# Substitutions in a helical minibinder against an Arc-like protein

The target is an Arc-like DNA binding domain-containing protein from Hyphomicrobiales: MKIRLARTLKDKIEAAAEETNRTLNGEIVARLERTFIEDAERESGRTTWIAKAKANSMASFEERLAKLESEFAEFRQSVERTK

The starting design is a 63-residue minibinder: SNERRRLRRRAEDILRDYAERLEDVRRRARREGPSARLERELRSYERDFSSHASRIERILAAL

Predicted structure:
Amino acid sequence: MKIRLARTLKDKIEAAAEETNRTLNGEIVARLERTFIEDAERESGRTTWIAKAKANSMASFEERLAKLESEFAEFRQSVERTK
Amino acid sequence: SNERRRLRRRAEDILRDYAERLEDVRRRARREGPSARLERELRSYERDFSSHASRIERILAAL
């Protein structure tokens, strides 16, 4: 199978292949496979790294905040009791 | 009082930690360039931060 590439695109792929120690064909194949993986992730509704970052931290922040709110309520009750 | 000061410090620490996490996310998103999907999810993260920050600020105002 023959595929025509613009000269500038071929140059970019050749530079990338050299950096990763791949043949030109290997670099092209890897990049094309990556696009199908990314398409499947998009279609499956997979979470992005931002959604993962939020999920990873949010339970901890909610727990800390709920504890602060509970301690604040106890503090307010203590102050009210001494009036 | 010591208890009032302790609660204020904890509230401020939580807010600072949350803001630093959000800024880390913003910094990485800027490096990756524009994406409608990433922008939408960043806005969702910012909304959750704003909601949590409001809860903390109400406590700080009442201390």
């Amino acid at each position: 199978m023959k595929i025509r590439l613009a000269r500038t695109l071929k140059d970019k792929i050749e530079a990338a292949a050299e950096e990763t120690n791949r043949t030109l064909n290997g670099e092209i194949v890897a990049r094309l496979e990556r696009t199908f993986i990314e398409d499947a992730e998009r279609e499956s509704g997979r979470t992005t790294w931002i959604a993962k970052a939020k999920a990873n931290s949010m339970a901890s922040f909610e727990e800390r905040l709920a504890k602060l709110e509970s301690e604040f309520a106890e503090f307010r009750q203590s102050v009210e009791r001494t009036k | 009082s010591n208890e009032r000061r302790r609660l204020r410090r904890r509230a401020e620490d939580i807010l600072r930690d949350y803001a630093e996490r959000l800024e880390d996310v913003r910094r990485r998103a800027r490096r990756e360039g524009p994406s409608a999907r990433l922008e939408r999810e960043l806005r969702s993260y910012e909304r959750d931060f704003s909601s949590h920050a409001s809860r903390i600020e109400r406590i700080l105002a009442a201390l």

The binder's two helices lie along a helical stretch of the target. Target W49 and I50 form a nonpolar patch at one end, M58, F61, L65 and L68 occupy the middle, and F72 and F75 mark the other end. Charged target residues, including K54, E62, R64, E69 and E71, border this strip.

All structures and outcomes here are computed predictions, untested by experiment. Each variant carries one binder substitution and is compared with the reference, the best design up to that point.

## 1. R21E

R21E is predicted to be neutral. In the first helix, the arginine rests against target F61, whereas glutamate only grazes target A53, S57 and F61. Binder H52 meanwhile gains contact with target M58. The arginine appears dispensable, but the starting design remains the reference.

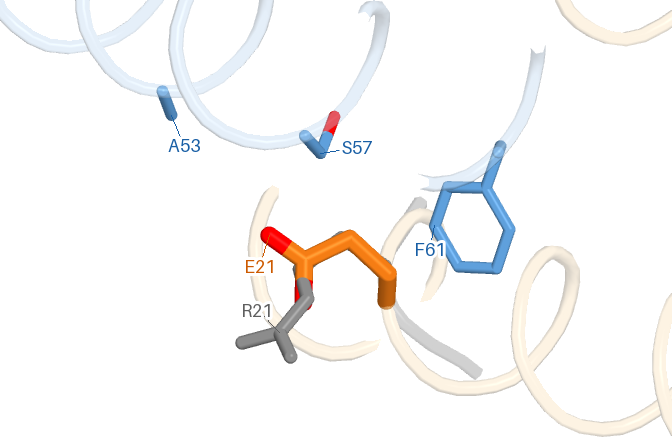
R21E beside target A53, S57 and F61, with the old side chain gray, the new one orange and target residues blue. Dashes in these pictures mark polar contacts in a single prediction; the text follows the consensus of the predictions, so the two can differ.

## 2. D48A

The D48A variant ranks level with the reference and is not kept. Alanine gives up a salt bridge from the second helix to target K54 and touches target M58, as binder Y45 now does too. Either the bridge contributes little or the new nonpolar contacts offset its loss.

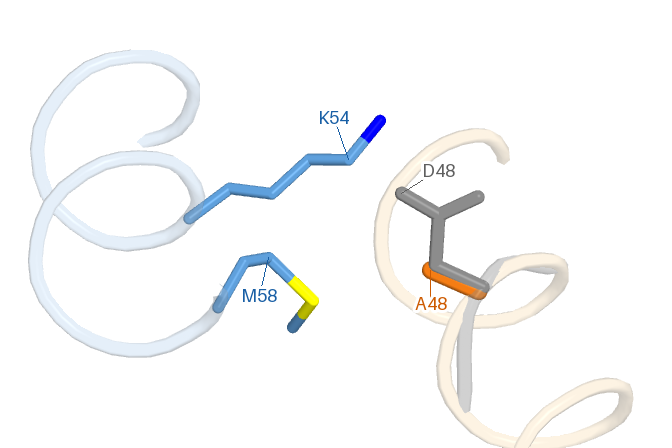
D48A with target K54 and M58, the old binder superposed on the new pose.

## 3. R28Y

R28Y comes out behind in the prediction. Tyrosine preserves the arginine's contact with target W49 and adds target I50. However, binder A29 and E32 both lose contact with W49, including the hydrogen bond from E32. The bulky ring may gain its place at its neighbors' expense.

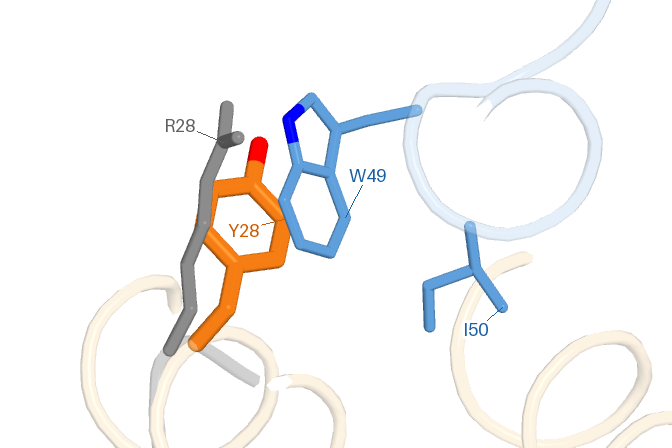
R28Y with target W49 and I50, the old binder superposed on the new pose.

## 4. Y18Q

Y18Q ranks higher and becomes the reference. Tyrosine, midway along the first helix, lies against target M58 and F61. Glutamine retains the F61 contact and forms a hydrogen bond to the target backbone at S57, while binder Y45 takes up contact with M58. A slimmer side chain with a polar tip plausibly suits this space better.

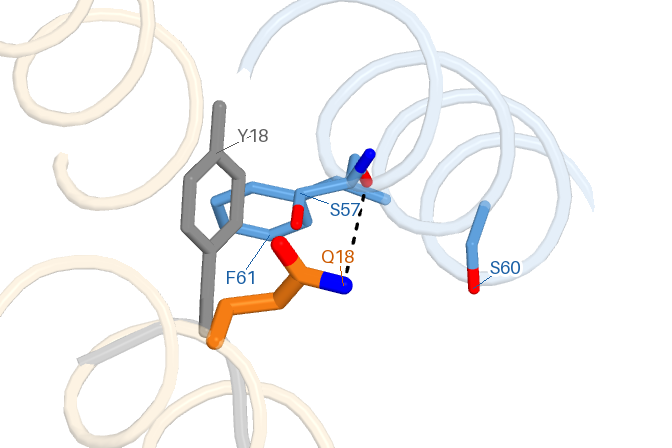
Y18Q with target S57, S60 and F61, the old binder superposed on the new pose.

## 5. I59V

With I59V the ranking is essentially unchanged, and isoleucine stays. Near the end of the second helix, it spans target L68, E69 and F72. Valine, one carbon smaller, reaches only F72, while binder A11 picks up L68. A modest trim that preserves nonpolar character seems tolerable.

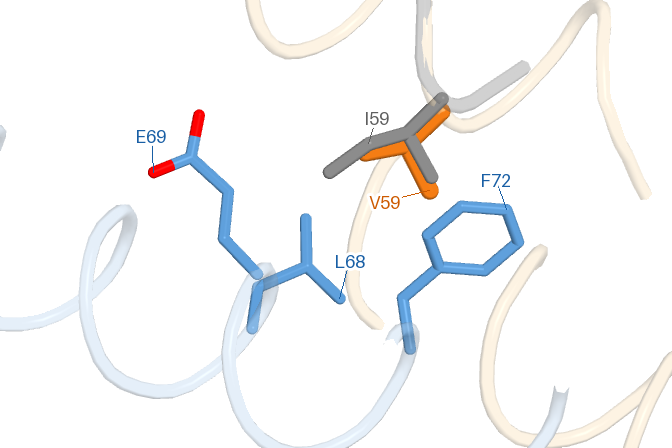
I59V beside target L68, E69 and F72.

## 6. R28E

R28E is computed to be unfavorable. Both side chains touch target W49, but hydrogen bonds from binder E32, S35 and R37 to target R34, E38 and R46, respectively, disappear. The contacts do not settle the cause, although a carboxylate is probably a poorer partner than arginine for the electron-rich tryptophan ring.

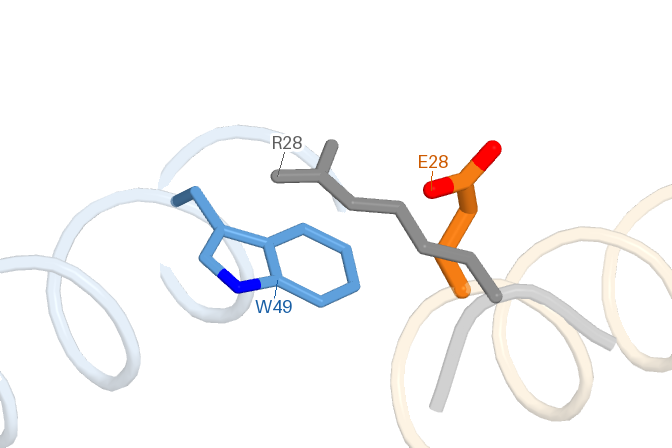
R28E beside target W49.

## 7. L7P

L7P ranks far lower. Leucine sits against target E71 and F75, whereas proline makes no lasting contact and the binder adopts a different pose. Proline lacks the backbone amide hydrogen that a helix uses, so it probably distorts the first helix as well as removing a nonpolar contact.

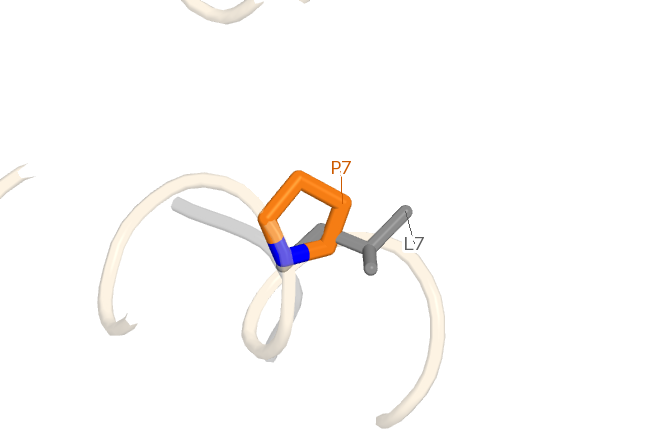
L7P, the old binder superposed on the new pose, with no target residue near enough to draw.

## 8. Q18V

The prediction puts Q18V behind the reference. Valine still touches target F61 but cannot make glutamine's hydrogen bond to the backbone of target S57. Other contacts shift too, with binder L38 leaving target T48. Since tyrosine, valine and glutamine all reach F61, the hydrogen bond is the likeliest source of glutamine's advantage.

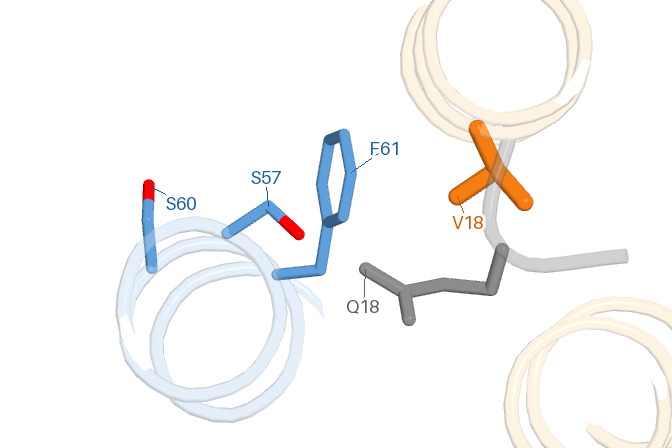
Q18V beside target S57, S60 and F61.

## 9. V25I

V25I is computed to be neutral and is not carried forward. Isoleucine keeps valine's contacts with target W49 and I50 and extends to target A53. Binder E32 gains a salt bridge to target R46, but binder A29 loses W49. The patch appears to accommodate the extra carbon by trading contacts.

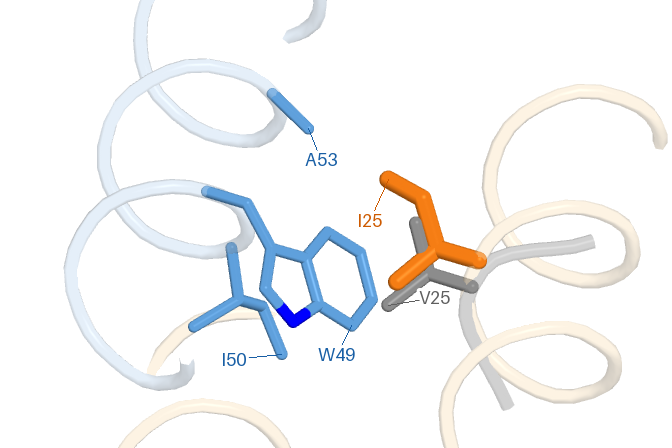
V25I beside target W49, I50 and A53.

## 10. Y45F

Y45F comes out neither ahead nor behind, so tyrosine stays. From the second helix it contacts target K54 and M58 and hydrogen-bonds to target S57. Phenylalanine, lacking the hydroxyl, lies against target A53 and K54. Binder R21 now bonds to S57, which may compensate.

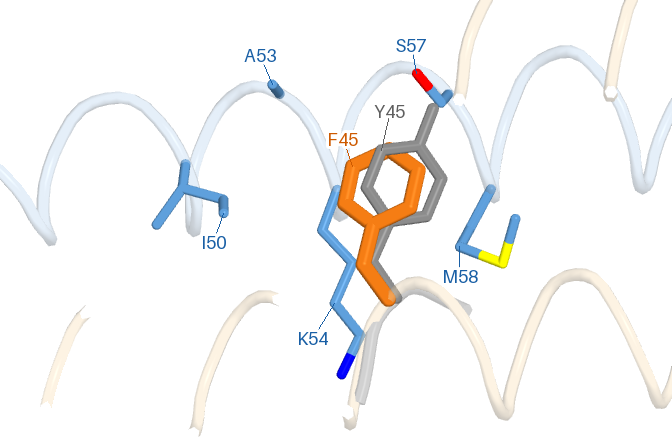
Y45F among target I50, A53, K54, S57 and M58.

## 11. R28I

R28I is predicted to be neutral, leaving the reference unchanged. Like arginine, isoleucine rests against target W49, so a positive charge seems unnecessary here. Together with the tyrosine and glutamate variants, this suggests that an aliphatic surface suffices, while a bulky ring or a negative charge fits less well.

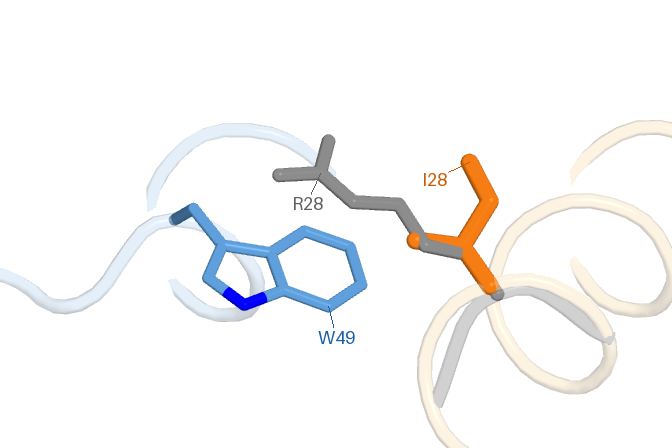
R28I with target W49, the old binder superposed on the new pose.

## 12. R4F

The R4F variant ranks about the same and is set aside. At the start of the first helix, arginine lies against target F75, which phenylalanine only brushes. Binder L7 gains contact with target F72. Placing two aromatic rings near each other evidently does not ensure that they stack.

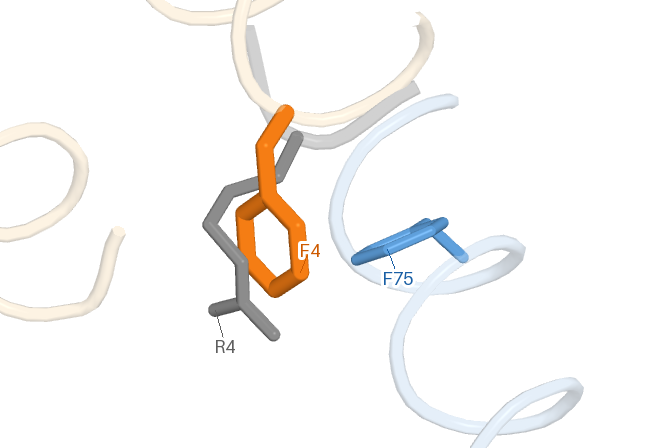
R4F beside target F75.

## 13. A53L

A53L is predicted to be strongly deleterious. Binder A53, in the second helix, has only a glancing contact with target F61. Leucine instead meets target F72 and F75, far along the site, in a different pose. The original arrangement probably has no room for the larger side chain.

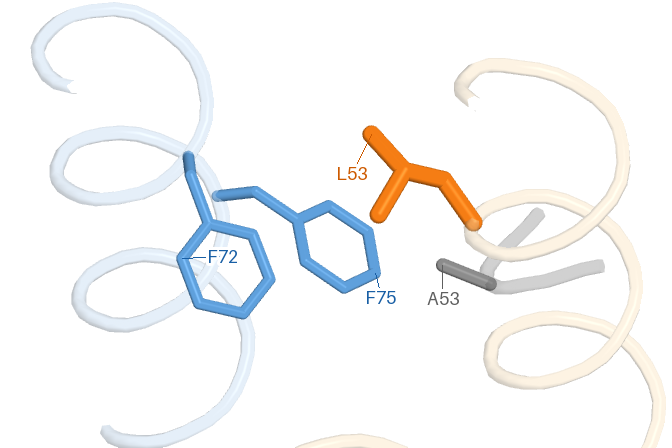
A53L with target F72 and F75, the old binder superposed on the new pose.

## 14. E41V

E41V is computed to be favorable and joins Y18Q in the reference. Glutamate, early in the second helix, hydrogen-bonds to target T48 and touches both T48 and I50. Valine keeps only I50. Nearby, binder R37 and L38 gain contact with target T47, and binder S35 switches its hydrogen bond from target E38 to E43.

Covering an isoleucine with valine avoids the cost of stripping water from a carboxylate. That may explain the gain, though the surrounding adjustments could also contribute.

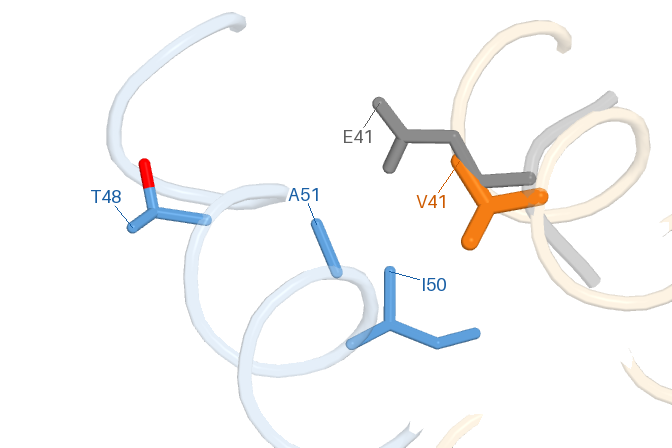
E41V beside target T48, I50 and A51.

## 15. R10D

R10D ranks lower than the new reference. Arginine in the first helix forms a salt bridge with target E71, and aspartate puts a negative charge beside that same glutamate. Attraction turning to repulsion is the likely cause. The hydrogen bond from binder Q18 to target S57 is also lost.

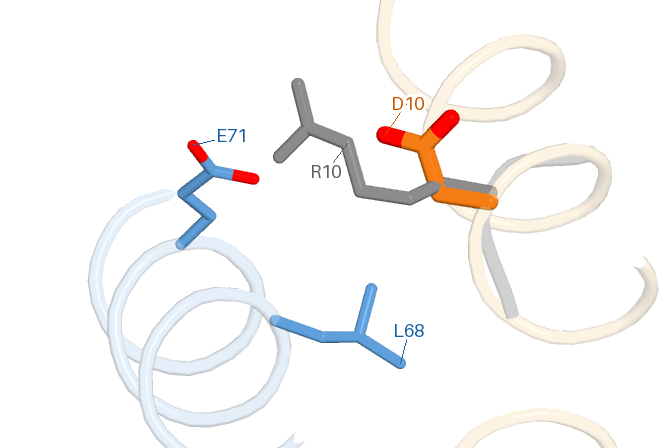
R10D beside target L68 and E71.

## 16. I59R

I59R comes out far behind in the prediction. Isoleucine contacts target L68, E69 and F72, but the arginine variant cannot be placed reliably on the target, so its contacts are unknown. Given that valine is tolerated, a long, charged side chain probably conflicts with this largely nonpolar site, despite the nearby E69.

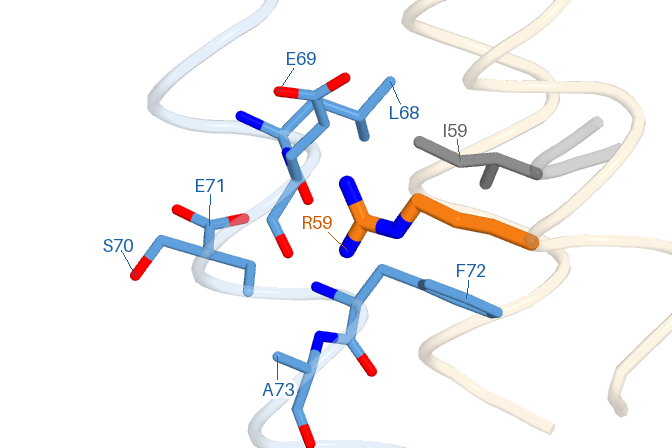
I59R with target L68, E69, S70, E71, F72 and A73, the variant superposed on the earlier design's pose.

## The final design and what the target favors

The best design is Y18Q/E41V: SNERRRLRRRAEDILRDQAERLEDVRRRARREGPSARLERVLRSYERDFSSHASRIERILAAL

It ranks far higher than the starting design, and its interface is predicted with confidence.

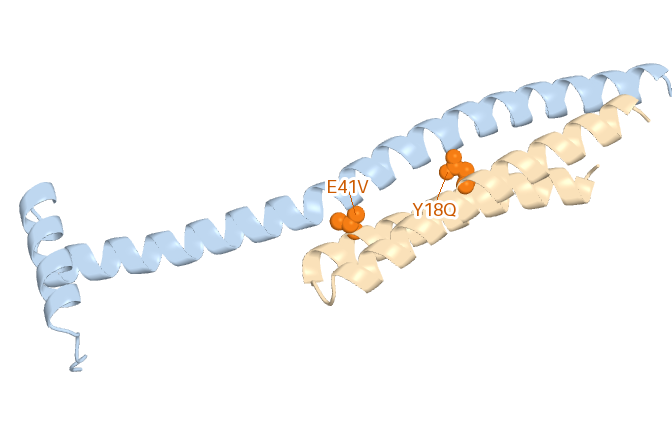
The final complex, with the target pale blue, the binder pale orange and the Y18Q/E41V side chains as orange spheres.

The predictions favor a binder that covers the target's whole nonpolar strip. Binder V25, L38 and V41 gather around target W49 and I50. Binder I14, F49, H52 and I56 cover the middle, around target F61 and L65, and binder L7, I59 and L63 meet the end bearing target F72 and F75. Along the edges, binder R6 and R10 pair with target E71, D17 with target R64, and R55 with target E62 and E69. Many of these positions are not varied, so their roles rest on the modelled structure alone.

Among the side chains tried, the predictions favor glutamine at binder position 18, where it reaches the target backbone, and nonpolar valine at 41. They also favor keeping leucine at 7, a positive charge at 10, a small residue at 53 and an aliphatic one at 59. Positions 4, 21, 25, 45 and 48 tolerate the substitutions made there, and 28 accepts arginine or isoleucine. The changes to avoid are proline within the first helix, bulk at 53, arginine at 59, tyrosine or glutamate at 28, and a negative charge facing target E71.